The target is H/ACA ribonucleoprotein complex subunit 2: MASESAAWPLADAALEQELLDMVQQCSHYRQLKKGANEATKSLNRGVSELIVLAADTTPLAILLHLPLLCEDKNVPYVYVKSKIALGRACGVSRAVIAASITSNEGSELANSIRTLREKVERLAI

The starting design is a 69-residue minibinder: DKYDIQTKLFERFKRAFEDPIKEAPDVLPVYEEMLEDYKKVKNKKTFLKAFKKAIKKLHKVYLGIDLKA

Predicted complex (target, then binder):
């Protein structure tokens, strides 16, 4: 079991697919910020609901401020395995190492996002 | 216990410094300072303060990035 990597918490295959599907839907609804800098801005502005990170980011050090900021702001965060897959879910042809699902009043996705956040929060246990 | 999550995250951060230390000797003092600051952690706020400082320095020393957030 690859339980001690620096990329914690890591989604299992089922949760990873749910995360990537949600990222894709949020991109269509304009509830997504792509990239580490945009994720940082959304967290600082208080509009981030969930942060998705890529575990194959090299070096992982370039992401480490995001888990800390998430802990500071009480925002759930989780790693998926592949930055290429995350980029594809974001609707771009390049790798994406971090994405932020953002708040939107009246969003049709709000209940689905809440459910996904709860699943991610359970991983920290 | 609230320290359980902090312990898990601390162990991951230690591991994340391993390759940077090998590639840039100037990272070692940052890592050692992080270890000393962790000994003083009493709660979530002191944990976040210590590690925000360490990650900011790591980014500057290892990546040449100046984090302002």
């Amino acid at each position: 079991m690859a339980s001690e990597s620096a990329a914690w918490p890591l989604a299992d295959a089922a949760l990873e697919q749910e995360l990537l599907d949600m990222v894709q839907q949020c991109s269509h609804y304009r509830q997504l910020k792509k990239g580490a800098n945009e994720a940082t801005k959304s967290l600082n502005r208080g509009v981030s609901e969930l942060i998705v990170l890529a575990a194959d980011t090299t070096p992982l050090a370039i992401l480490l401020h995001l888990p800390l900021l998430c802990e500071d702001k009480n925002v759930p965060y989780v790693y998926v395995k592949s930055k290429i897959a995350l980029g594809r879910a974001c609707g771009v042809s390049r790798a994406v190492i971090a994405a932020s699902i953002t708040s939107n009043e009246g969003s049709e996705l709000a209940n689905s996002i809440r459910t996904l956040r709860e699943k991610v929060e359970r991983l920290a246990i | 216990d609230k320290y359980d999550i902090q312990t898990k995250l601390f162990e991951r951060f230690k591991r994340a410094f391993e390759d940077p230390i090998k590639e840039a000797p100037d990272v070692l003092p940052v890592y050692e300072e992080m270890l000393e600051d962790y000994k003083k952690v009493k709660n979530k706020k002191t944990f976040l303060k210590a590690f925000k400082k360490a990650i900011k320095k790591l980014h500057k020393v290892y990546l040449g990035i100046d984090l302002k957030a």

The site centers on a helical stretch of the target, where A61, I62, L64, H65 and L68 form a largely nonpolar surface, flanked by P59 and the acidic pair E71 and D72. Nearby lies the target's N-terminal loop, which carries W8. The binder meets this site mainly with helices 1 and 3. All structures and binding calls here are computed, not measured.

Here's my read on L63->W, in binder helix 3: probably no real difference in predicted affinity. The leucine rests against target I62, and the larger tryptophan also reaches P59. However, binder Y62 loses P59, and binder H59 loses its hydrogen bond to the target A61 backbone. The changes may cancel, and L63 stays.

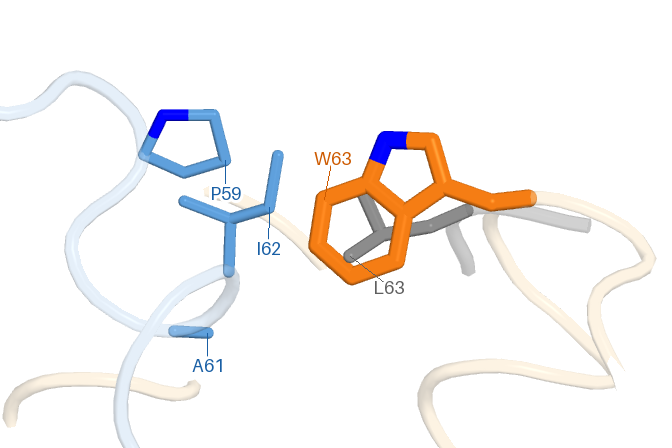
L63->W beside target P59, A61 and I62, with the old side chain gray, the new one orange and the target residues blue. Dashes in these pictures mark polar contacts in a single prediction; the text follows the consensus of the predictions, so the two can differ.

Mutant Y62->F has diminished predicted binding. The tyrosine, also in helix 3, lies against target P59, while the phenylalanine version cannot be placed reliably. Only a hydroxyl is removed, but there are no dependable contacts to show why it matters. Y62 stays.

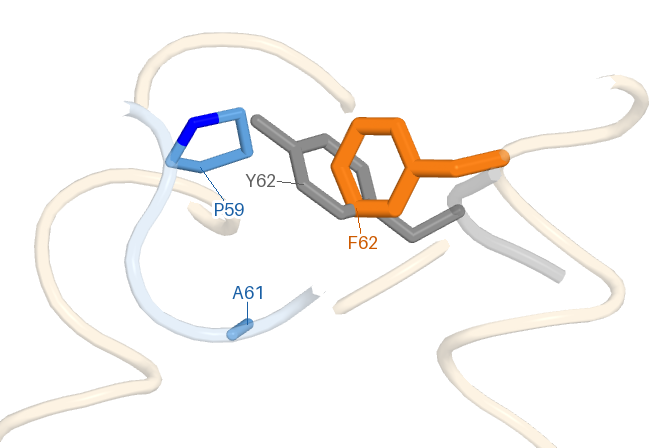
Y62->F near target P59 and A61.

R12->H in binder helix 1, compared with the best design so far, produces tighter predicted binding. Arginine forms a salt bridge with target E4, hydrogen bonds to the S5 backbone and touches A6 and W8. Histidine gives up the salt bridge but sits against A7, W8 and Y79, with hydrogen bonds to Y79 and the A6 backbone. Binder R15 also picks up target S5 and A6. A compact polar ring seems to suit these aromatic surroundings, and H12 is carried forward.

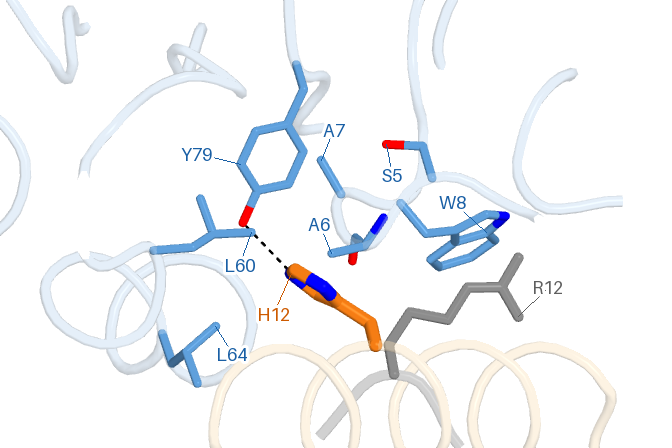
R12->H among target S5, A6, A7, W8 and Y79.

The computed binding call for L9->I with R15->M, both in helix 1, is a loss. Isoleucine keeps target E71 but lets go of W8. Methionine lies along target S5 and A6 without arginine's hydrogen bonds to the loop backbone. Binder H12 also trades its bonds to target A6 and Y79 for one to S5. Either substitution could be responsible, and neither is kept.

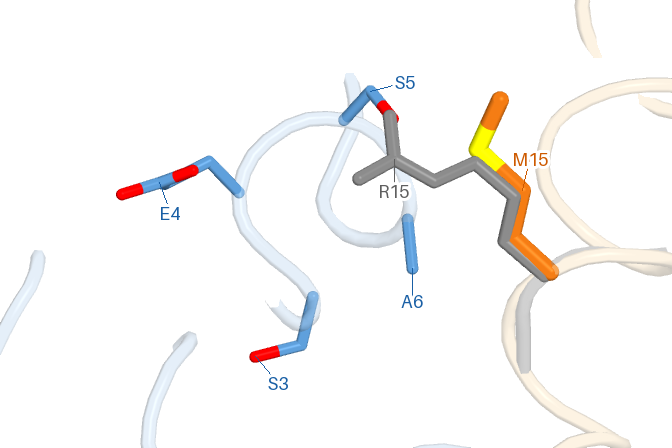
R15->M beside target S3, E4, S5 and A6.

Predicted binding verdict on K8->R in helix 1 with F47->S in helix 3: worsened. Arginine touches target W8 as lysine does, while serine loses phenylalanine's glancing contact with target L68. Binder K44 also loses its hydrogen bonds to target E71 and N74. Removing a large nonpolar group may unsettle helix 3, though the two effects cannot be separated. Both substitutions are dropped.

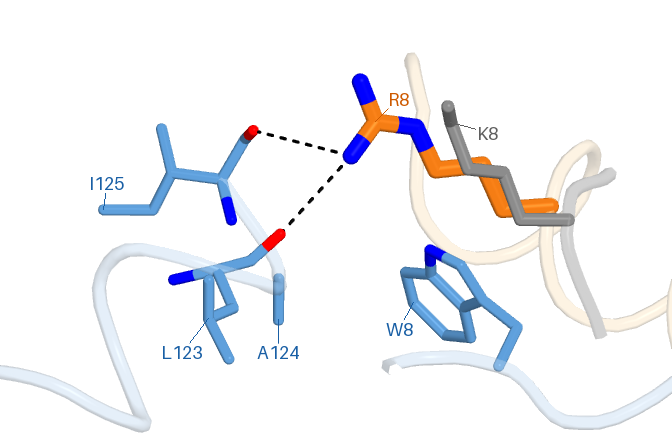
K8->R near target W8 and A124.

My read on L58->I, in helix 3, is a probable loss in modelled affinity. Leucine sits against target A61, which isoleucine only grazes. The two are the same size, so branching closer to the backbone may put the bulk in a less useful place. L58 stays.

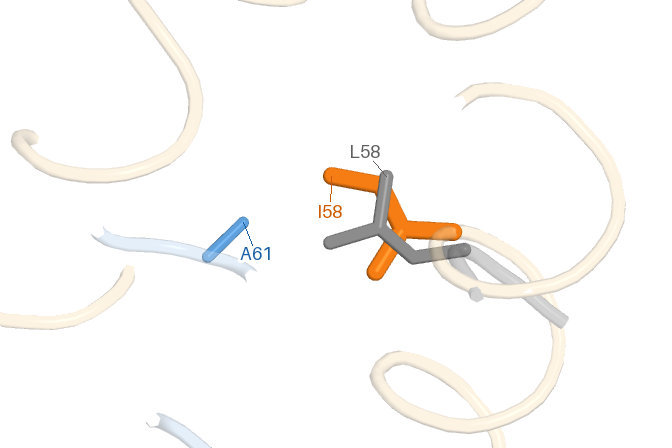
L58->I opposite target A61.

Mutant F13->S, in helix 1, has greatly diminished predicted binding. Phenylalanine spans target L64 and L68, whereas serine reaches only L64. The binder shifts, and its H12 loses contacts with target A6 and A7. A small polar side chain is probably poor cover for these leucines, and F13 stays.

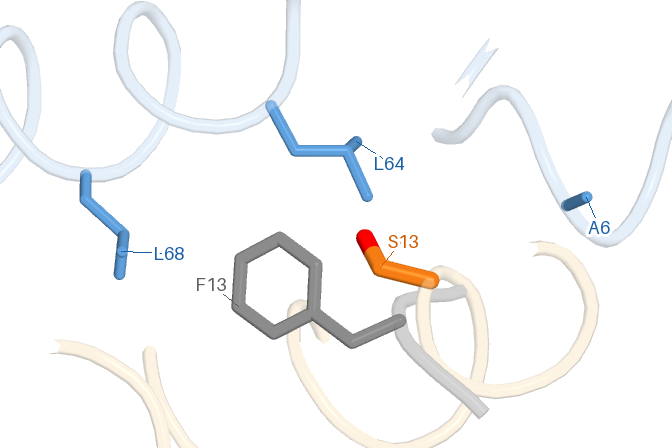
F13->S with target A6, L64 and L68.

H12->N with R15->T, compared with the best design so far, produces much looser predicted binding. The original pair hydrogen bonds to the target's N-terminal loop, and histidine also engages target Y79. The mutant's placement is too uncertain to read contacts from. Losing the ring is a plausible cause, but neither substitution is tested alone, and both are discarded.

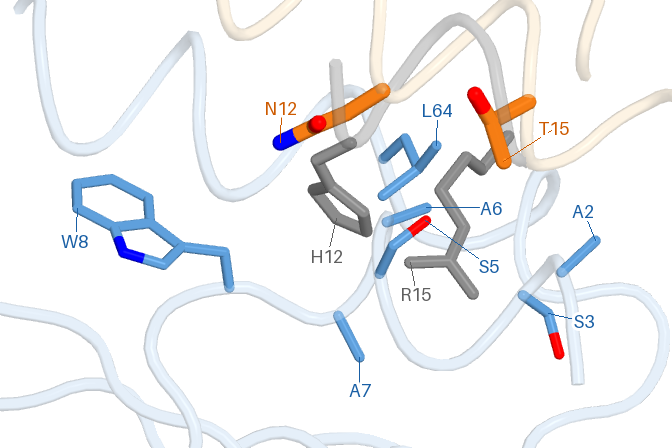
H12->N and R15->T near target S5, A6, A7 and W8.

The computed binding call for L48->I in helix 3 with A69->F in the binder's terminal loop is a large gain. Position 48 touches target L68 and D72 either way. Alanine 69 has no consistent partner, but phenylalanine lies across target H65, L68 and L69. Binder A16 also gains target L60 and A61, and binder F17 gains L64, although binder H59 loses its bond to A61. The added nonpolar coverage may explain the gain, but the credit belongs to the pair. Both are carried forward.

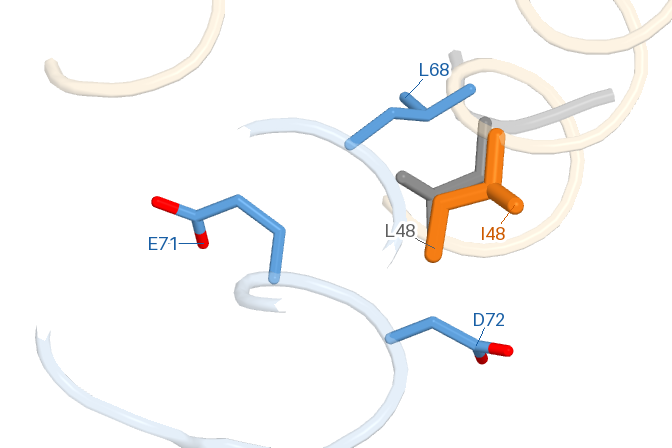
L48->I beside target L68, E71 and D72.

Predicted binding verdict on P20->L, in helix 1: improved. Both residues touch target P59 and A61. Elsewhere, binder Y62 gains target I62 and binder L9 loses target Y77, so contacts alone say little. Leucine may fill the space better or steady the helix, since it has the backbone NH that proline lacks. L20 is carried forward.

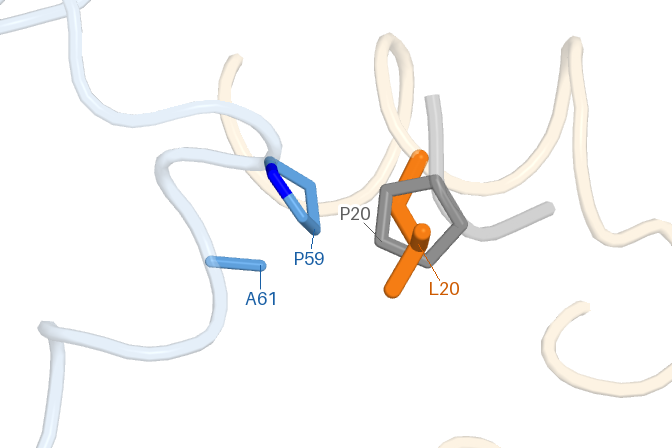
P20->L beside target P59 and A61.

Here's my read on F69->I: probably no real difference in predicted affinity. Isoleucine keeps target H65 and L69 but misses L68, while binder K52 picks up L68 and a salt bridge to target D72. An aromatic ring appears optional here. The design keeps F69.

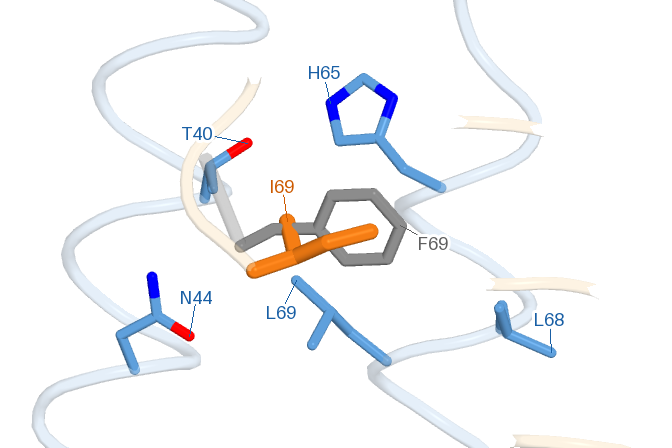
F69->I near target H65, L68 and L69.

The mutant combining I5->E and K8->M, early in helix 1, preserves predicted binding. Isoleucine's contacts with target W8 and A124 give way to a glutamate near the like-charged target E71. Methionine retains lysine's contact with W8. A new salt bridge from binder K44 to E71 may offset the repulsion. Neither substitution is adopted.

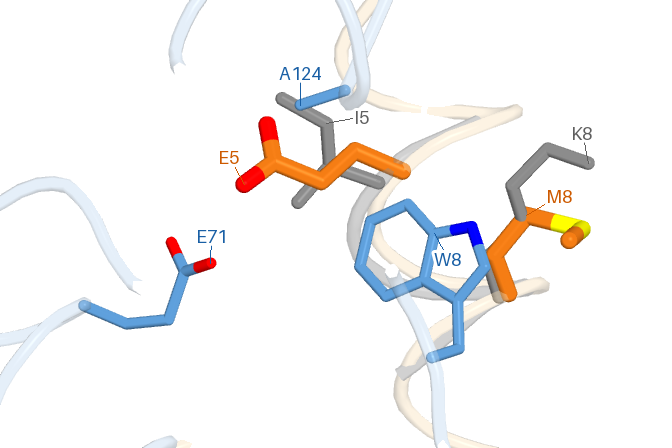
I5->E and K8->M with target W8, E71 and A124.

R15->I, compared with the best design so far, produces equivalent predicted binding. Isoleucine still touches target A6 but loses the hydrogen bond to the S5 backbone, suggesting that this bond adds little. R15 stays.

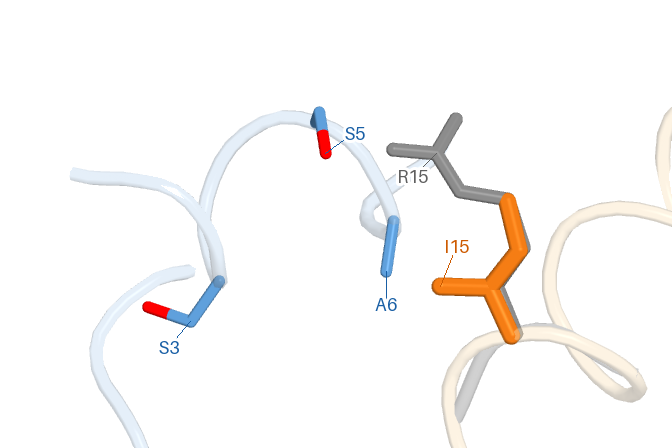
R15->I beside target S3, S5 and A6.

The computed binding call for R15->H is no change. Histidine likewise keeps target A6 without bonding to S5. Quite different side chains seem acceptable at this position, and arginine remains.

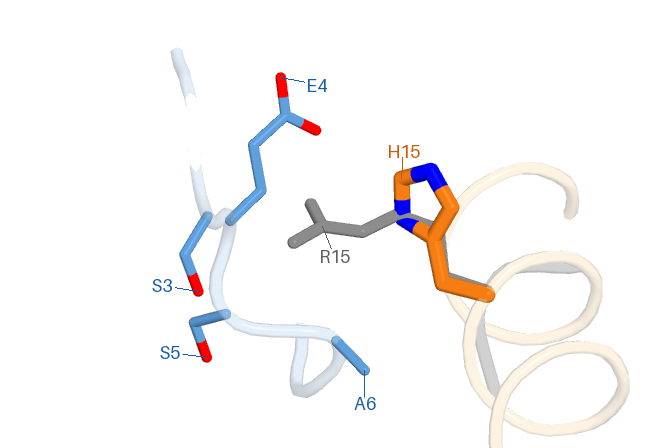
R15->H beside target S3, E4, S5 and A6.

Predicted binding verdict on E23->I, in helix 1: steady. Glutamate only brushes target P59, and isoleucine finds no lasting contact. The position is probably too peripheral for this swap to matter, and E23 stays.

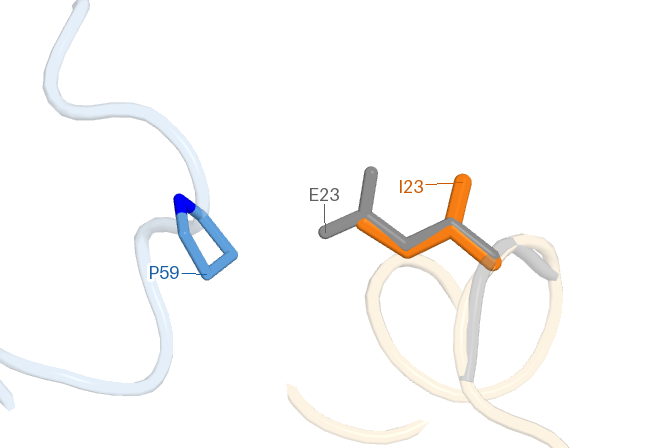
E23->I near target P59.

My read on L9->M with R15->I is probably no real difference in modelled affinity. Methionine keeps target W8 and E71 and adds P67, while isoleucine lies against target S5 and A6 without arginine's hydrogen bond. Binder Q6 gains a hydrogen bond to target E71. The extra contacts bring no clear benefit, and neither substitution is kept.

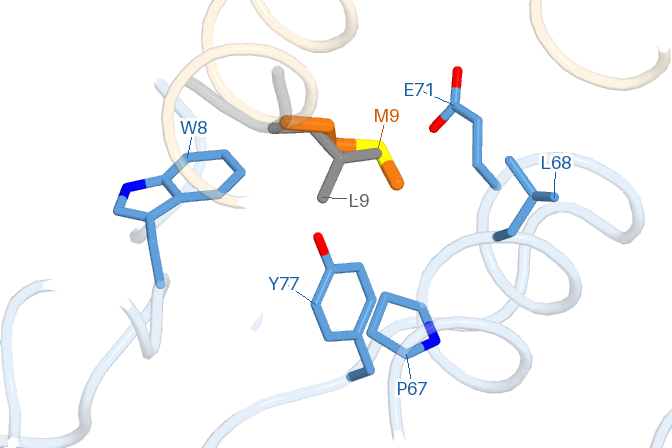
L9->M among target W8, P67 and E71.

The best design overall carries R12->H, P20->L, L48->I and A69->F, and is predicted to bind far better than the start: DKYDIQTKLFEHFKRAFEDLIKEAPDVLPVYEEMLEDYKKVKNKKTFIKAFKKAIKKLHKVYLGIDLKF

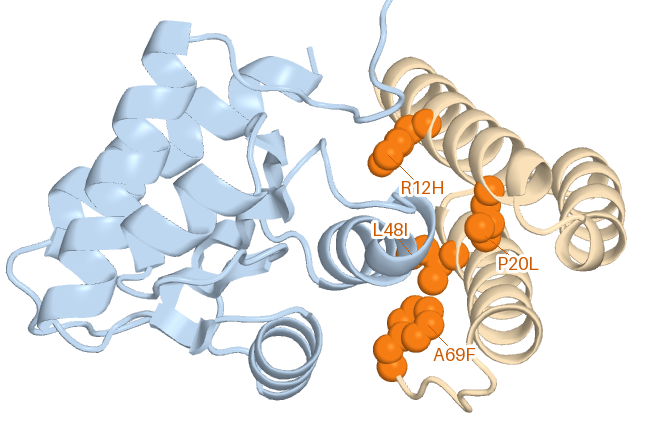
The whole final complex, with the target pale blue, the binder pale orange and the side chains that differ from the start as orange spheres.

The predictions favor broad nonpolar coverage of the target from P59 to L69. Binder F13, supported by I48, F51 and I55, covers the area around target L64 and L68, and a substantial hydrophobic residue at binder position 69, phenylalanine or isoleucine, reaches target H65 and L69. Near target P59 and A61, the favored binder residues are leucine at 20 and 58 and tyrosine at 62. Histidine is favored at binder position 12, where it can lie against target W8 and hydrogen bond to Y79 and the loop backbone.

Binder positions 15, 23 and 63 tolerate the single substitutions tried. The predictions argue against serine at 13, isoleucine at 58 and phenylalanine at 62, and the latter two show that even conservative swaps can carry a cost. They also disfavor the pairs L9->I with R15->M, K8->R with F47->S and especially H12->N with R15->T, though which member of each pair is responsible remains open.